# Substitutions in a minibinder against a bacterial cyclase family protein

Target, a bacterial cyclase family protein: MKIIDLSQELYDQMPVYPGDPEVIIKEIHTLDKEGWNLRSMAFTTHIGTHVNVPYHMVKGGKKLDKFALDNFFGKAELYKEGMKFYRNKGVIFSSCNIDKKIANDLIKFPPKFIGLSEKFEFDITLEKLLLEKGIISFENLTNADILPSEFTYYGVPLNIKESDGSPVRAFAIV

Starting minibinder, 76 residues: MRVRVFYNGHEFPVAVGAKYLRRYIRRQLKDPELEALIKRYADDPERLLIEVAESLDRRGLELPAAAKITIVLVES

The two are predicted to dock like this:
Amino acid sequence: MKIIDLSQELYDQMPVYPGDPEVIIKEIHTLDKEGWNLRSMAFTTHIGTHVNVPYHMVKGGKKLDKFALDNFFGKAELYKEGMKFYRNKGVIFSSCNIDKKIANDLIKFPPKFIGLSEKFEFDITLEKLLLEKGIISFENLTNADILPSEFTYYGVPLNIKESDGSPVRAFAIV
Amino acid sequence: MRVRVFYNGHEFPVAVGAKYLRRYIRRQLKDPELEALIKRYADDPERLLIEVAESLDRRGLELPAAAKITIVLVES
């Protein structure tokens, strides 16, 4: 079994969208003082490698905890221009952004999920359209350049009640 | 490599660092010359970083500390 870790590290003061609260991760207990190591964490649901669900941008959109777990993993393909999309497979974009033409194709033939390399970012208008269609999306996938054409993807979120998204540990089994 | 990019002292791949820089320029900085560079070099993140650094240097400007981004031009 070969595994490709697609996840950014989460760390204190890591990059955030401009205007968003800073990520704070600090050591609050240590072996020398309390007898165990412990850290507190404060961050938004859309830091680093994360998943977006409709509630993120859609009024009345489906919230994170309403998706069955099997929505967050499955067979996936690396996007190539002109490829066909299937409802039971995800699609990962590693070499291009999602433009209006691609977004329209995704809306017409929705895949199980989409993922976008950390090299790119969603256009806000197109992201909203995709979420309105119910297409969940993974963002900030690292190492996506070394993905093969077909693989099994996992991007399992924290089980956050009523959330708009969550950081995930994203990886592929190849 | 001709350019390195850092956020809060942590180095990033050029494409990722360029993404963070574009976001900052568009949302916080509103510098017309830098916005024009973003459009011109939309598909060339390495060149974008170089041109932004050179534009700022020519004008005697630096990115504000609030950007948390450092661009380092490197020759080997």

The site is built from target loops. One stretch, Tyr11 to Gly19, presents the largely nonpolar Met14, Pro15, Tyr17 and Pro18. Another, Glu118 to Glu121, offers charged side chains and exposed backbone, with Asn140 nearby. The binder meets them mainly with its first strand, the following loop and its first helix.

All structures and binding effects described here, however reasonable they look, are computed and not measured. Each design is made from and compared with the parent, the best design so far.

## Design 1: Val16→Tyr

With Val16→Tyr, computed binding goes down. The parent's valine, in helix 1, rests against target Glu118, whereas the tyrosine variant cannot be placed reliably. A large ring may not fit where a compact side chain does. Val16 stays.

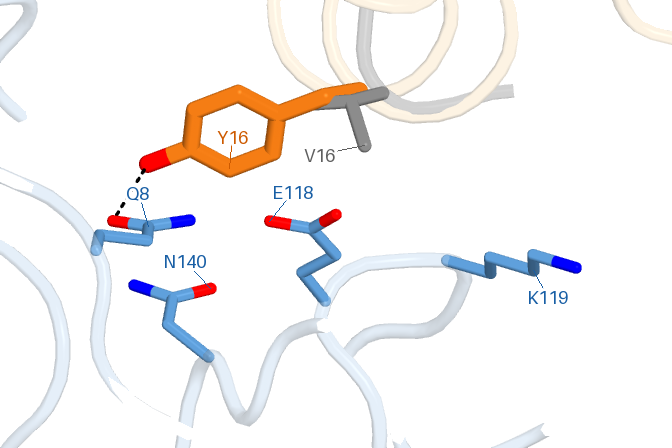
Val16→Tyr, with the old side chain in gray, the new one in orange, and target Gln8, Glu118, Lys119 and Asn140 in blue. Throughout, dashed lines are the polar contacts of just the one model drawn; some don't hold up in repeat predictions, and the text doesn't count them.

## Design 2: Lys19→Asn

Lys19→Asn ranks about level with the parent. From helix 1, the lysine hydrogen-bonds to target Asn140 and the backbone of Glu118 and Phe120, and lies against Phe120 and Glu121. Asparagine keeps the backbone bonds and the Phe120 contact, loses Asn140 and Glu121, and touches target Lys119, whose backbone gains a hydrogen bond from binder Arg22. Gains and losses appear to cancel, and Lys19 is retained.

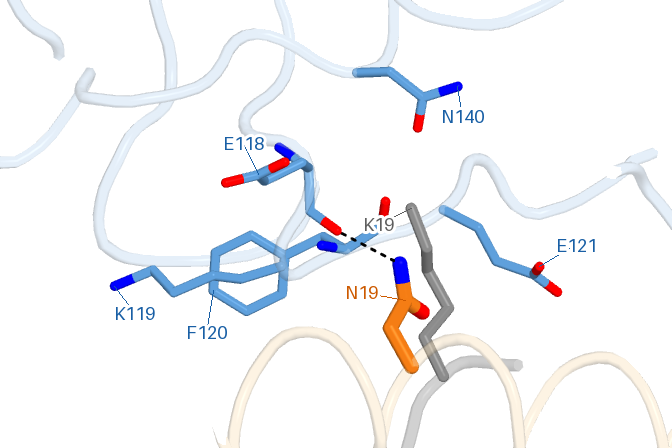
Lys19→Asn beside target Glu118 to Glu121 and Asn140.

## Design 3: Arg27→Phe

Arg27→Phe leaves computed binding essentially unchanged. The arginine, late in helix 1, touches target Tyr17 and hydrogen-bonds to it. A phenyl ring cannot make that bond, but its placement is too uncertain to show whether anything compensates. The parent stands.

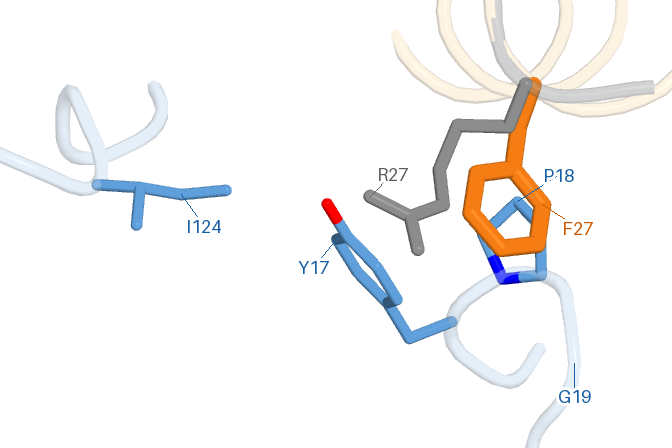
Arg27→Phe near target Tyr17, Pro18, Gly19 and Ile124.

## Design 4: Tyr7→Ala + Lys19→Arg

Together, Tyr7→Ala + Lys19→Arg are predicted to impair binding. Binder Tyr7, on strand 1, covers target Met14 and Pro15. Alanine removes that ring, while arginine brings a bulkier head to the hydrogen bonds of binder Lys19. Neither new residue is placed with confidence, and either could be responsible. Both are dropped.

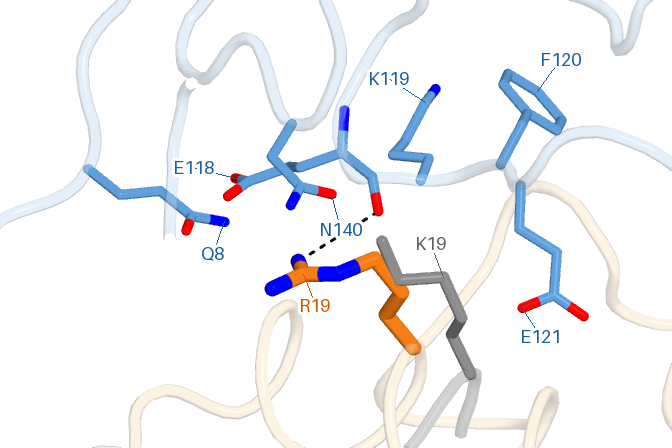
Lys19→Arg among target Gln8, Glu118 to Glu121 and Asn140.

## Design 5: Glu54→Arg

Glu54→Arg makes no real difference to the ranking and is not kept. Neither residue at this helix 3 position contacts the target consistently, which may be why reversing the charge is tolerated. Elsewhere, binder Tyr7 loses touch with target Met14 and binder Arg27 loses its hydrogen bond to target Tyr17, at no evident cost.

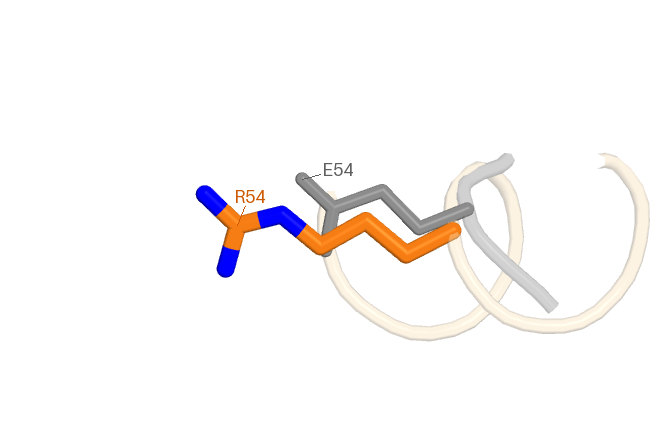
Glu54→Arg, with no target residue close enough to draw.

## Design 6: Ala36→Arg

Computed binding holds steady with Ala36→Arg, so the parent remains. The position lies in helix 2 and has no lasting target contact before or after. The contact between binder Tyr7 and target Met14 again lapses without apparent penalty.

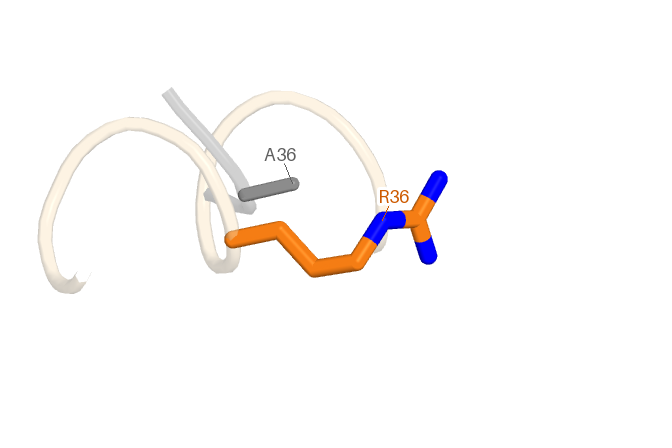
Ala36→Arg, with no target residue within drawing range.

## Design 7: Tyr7→Thr

Tyr7→Thr ranks worse and is set aside. Threonine suits a strand and keeps a hydroxyl, but is probably too short to cover target Met14 and Pro15 as the ring does. The variant has no dependable bound arrangement to confirm this.

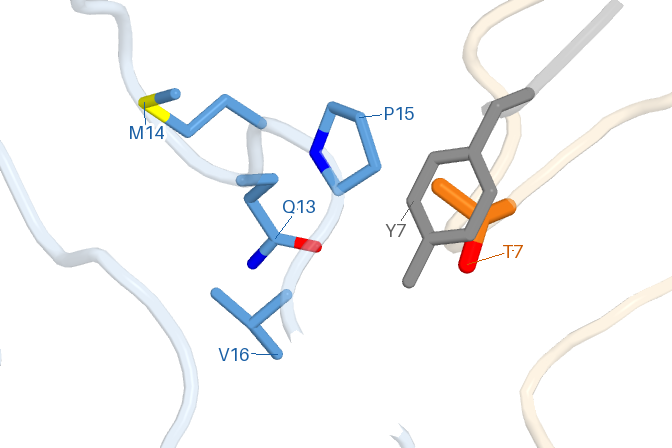
Tyr7→Thr facing target Gln13, Met14, Pro15 and Val16.

## Design 8: Arg23→Pro

The modelled interface deteriorates with Arg23→Pro. The parent's arginine spans both target stretches, lying against Tyr17, Pro18 and Glu121 and forming a salt bridge with Glu121. Proline lacks that reach and charge and may also distort helix 1, though its own contacts are unresolved. Arg23 stays.

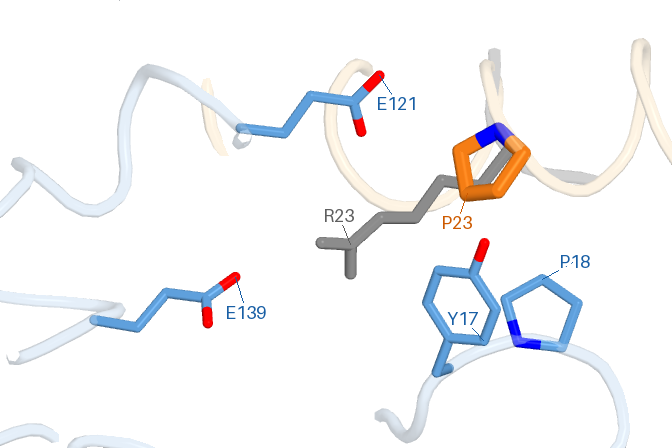
Arg23→Pro near target Tyr17, Pro18, Glu121 and Glu139.

## Design 9: Tyr7→Arg + Lys19→Asp

Computed binding drops for Tyr7→Arg + Lys19→Asp, and neither is carried forward. Arginine would put a charge where the ring meets target Met14 and Pro15, and aspartate would face the acidic target Glu118 and Glu121. Both are plausible liabilities, but the geometry is uncertain and their effects cannot be separated.

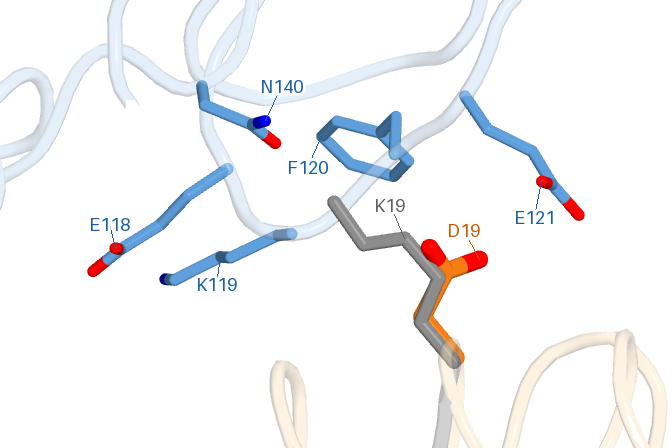
Lys19→Asp, with the variant laid onto the parent's pose, beside target Glu118 to Glu121 and Asn140.

## Design 10: Arg23→Lys

Arg23→Lys ranks much like the parent and does not replace it. Lysine is also long, positive and comfortable in a helix, so it could stand in for arginine beside target Glu121. The model is too uncertain to show whether the salt bridge survives.

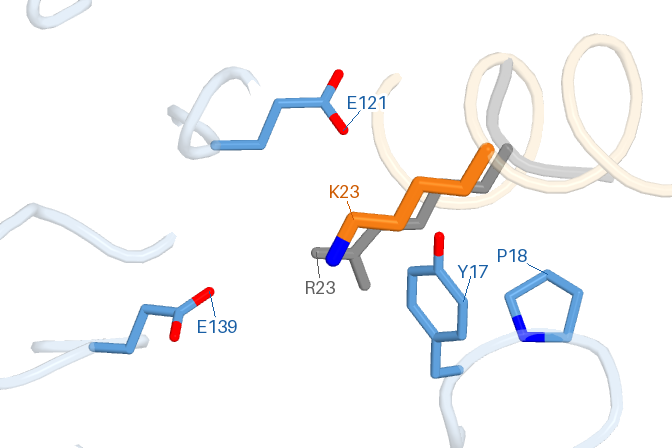
Arg23→Lys with target Tyr17, Pro18, Glu121 and Glu139.

## Design 11: Val16→Arg

Val16→Arg is predicted to impair binding and is discarded. Although the valine touches the acidic target Glu118, a positive replacement yields no trustworthy bound arrangement. Taken with the tyrosine result, this suggests that compact size matters more here than complementary charge.

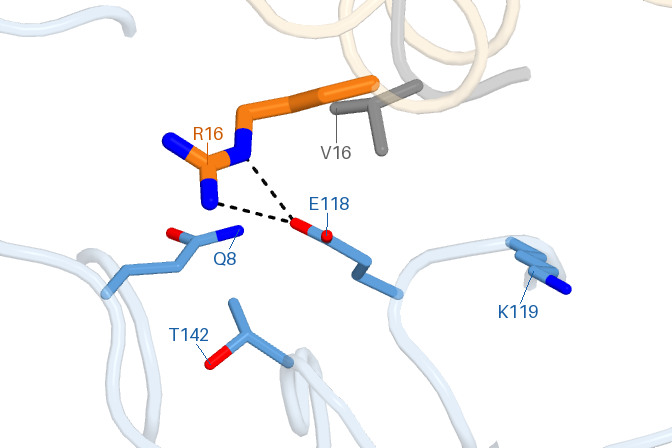
Val16→Arg near target Gln8, Glu118, Lys119 and Thr142.

## Design 12: Arg27→Thr

With Arg27→Thr, computed binding goes up, and this design becomes the parent. Threonine still rests on target Tyr17 but gives up the hydrogen bond, and binder Tyr7 slips off target Met14. The contacts alone do not explain the gain. Perhaps a short side chain settles against Tyr17 more easily than flexible arginine or bulky phenylalanine.

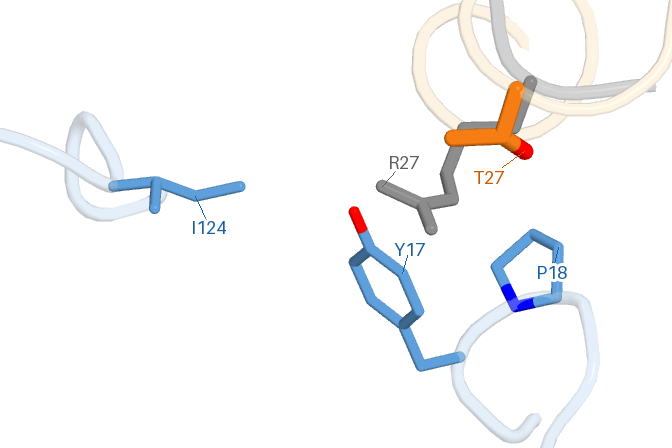
Arg27→Thr beside target Tyr17, Pro18 and Ile124.

## Design 13: Phe12→Leu

The modelled interface improves with Phe12→Leu, which joins Thr27 in the parent. This loop residue leans on target Pro15 both before and after. The new contacts appear around it: binder Tyr7 regains target Met14, binder Asn8 presses against target Gln13, and binder Tyr20 reaches target Val16. The smaller hydrophobic side chain may let its neighbours sit closer.

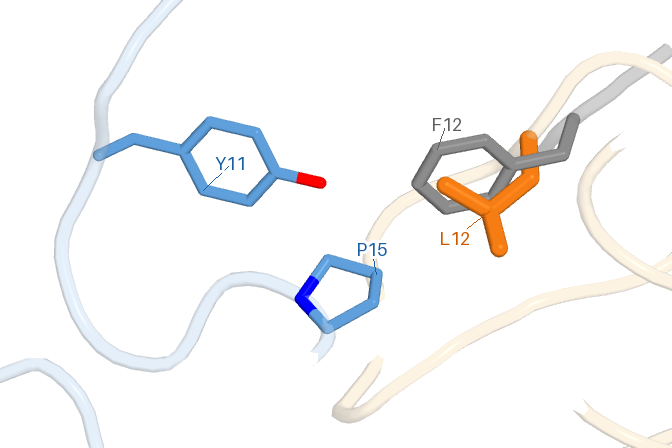
Phe12→Leu next to target Tyr11 and Pro15.

## Design 14: Tyr7→Glu

Tyr7→Glu ranks far worse than the parent, which is retained. The ring covering target Met14 and Pro15 gives way to a carboxylate, and the variant cannot be positioned reliably. Stripping water from a charge to lay it on a nonpolar patch is probably costly.

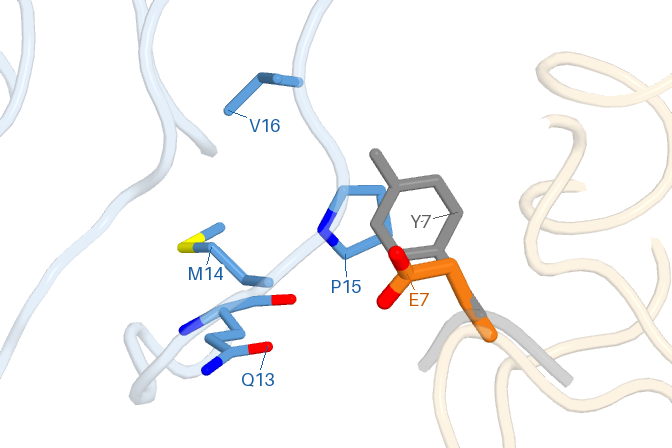
Tyr7→Glu opposite target Gln13, Met14, Pro15 and Val16.

## Design 15: Tyr7→Ile + Lys19→Arg

Computed binding falls sharply with Tyr7→Ile + Lys19→Arg, and both are dropped. The new contacts cannot be read with confidence. Isoleucine is hydrophobic but offers target Met14 and Pro15 no flat ring, and arginine may fit poorly where lysine bonds to the target backbone and Asn140. Arg19 has only appeared alongside loss of the ring, so its own effect is unknown.

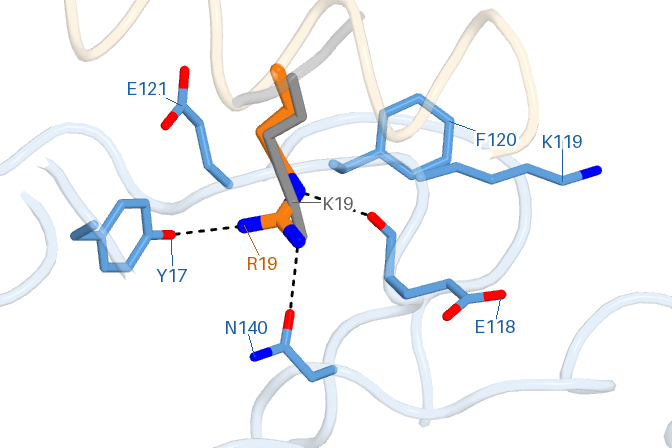
Lys19→Arg among target Tyr17, Glu118 to Glu121 and Asn140.

## Design 16: Tyr7→Phe + Arg23→Leu

Tyr7→Phe + Arg23→Leu ranks far better, and both enter the parent. Phenylalanine keeps a ring on target Met14 and Pro15 without the hydroxyl. Leucine forfeits the salt bridges that arginine makes in the outgoing parent with target Glu121 and Glu139, but lies against Tyr17, Pro18 and Glu121.

Elsewhere, binder His10 and Arg22 gain hydrogen bonds to the backbone of target Asp12 and Lys119, respectively, and binder Lys19 regains packing against target Phe120. A less polar face may seat more snugly, but neither substitution is tested alone, so the gain belongs to the pair.

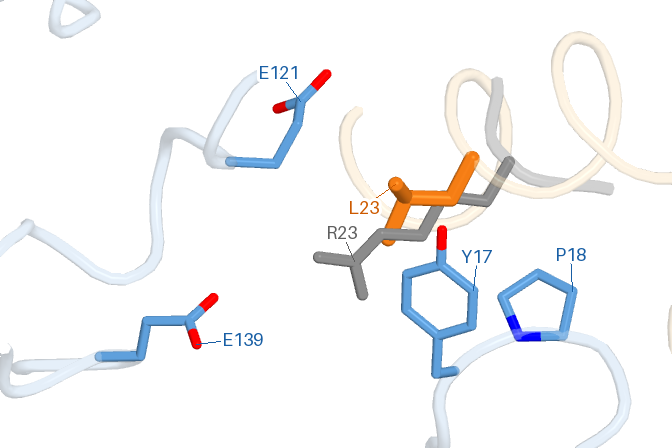
Arg23→Leu with target Tyr17, Pro18, Glu121 and Glu139.

## Design 17: Leu12→Arg

With Leu12→Arg, the modelled interface deteriorates markedly. Leucine sits against target Pro15, whereas arginine only grazes Pro15 and Tyr11, and binder His10 loses its hydrogen bond to the backbone of target Asp12. A long, charged side chain probably unsettles the binder loop on this nonpolar surface. Leu12 stays.

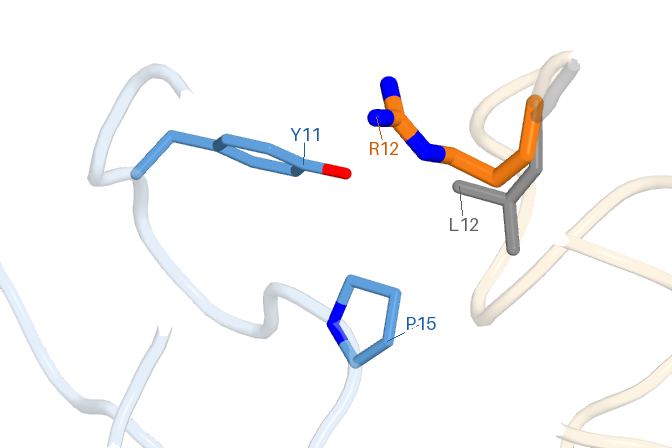
Leu12→Arg near target Tyr11 and Pro15.

## Resulting design: Tyr7→Phe + Phe12→Leu + Arg23→Leu + Arg27→Thr

Design 16 is the best overall. It ranks far better than the start, and its interface is predicted with confidence.

Its sequence: MRVRVFFNGHELPVAVGAKYLRLYIRTQLKDPELEALIKRYADDPERLLIEVAESLDRRGLELPAAAKITIVLVES

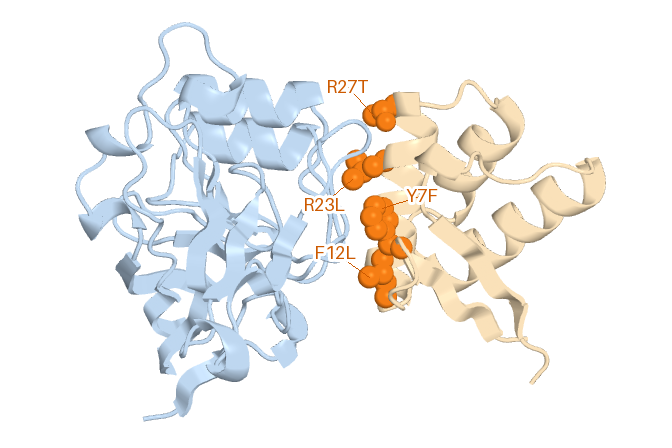
The whole complex, with the target in pale blue, the binder in pale orange, and the substituted Phe7, Leu12, Leu23 and Thr27 as orange spheres.

## What this target wants from a binder

Against the target stretch from Met14 to Pro18, the predictions favor uncharged, closely fitting binder side chains: an aromatic ring at 7, leucine at 12 and a small residue such as threonine at 27. Leucine at 23 is favored in combination with Phe7, even at the expense of salt bridges.

Facing target Glu118 to Glu121, they favor a compact residue such as valine at binder position 16. Position 19 hydrogen-bonds to the target backbone, with lysine and asparagine ranking alike, while binder Arg22 and Arg26 pair with target Glu121.

The substitutions to avoid are those that remove the ring at 7, place a charge at 7 or 12, add bulk at 16, or put proline at 23. Arginine at 36 or 54, away from the interface, brings no predicted benefit.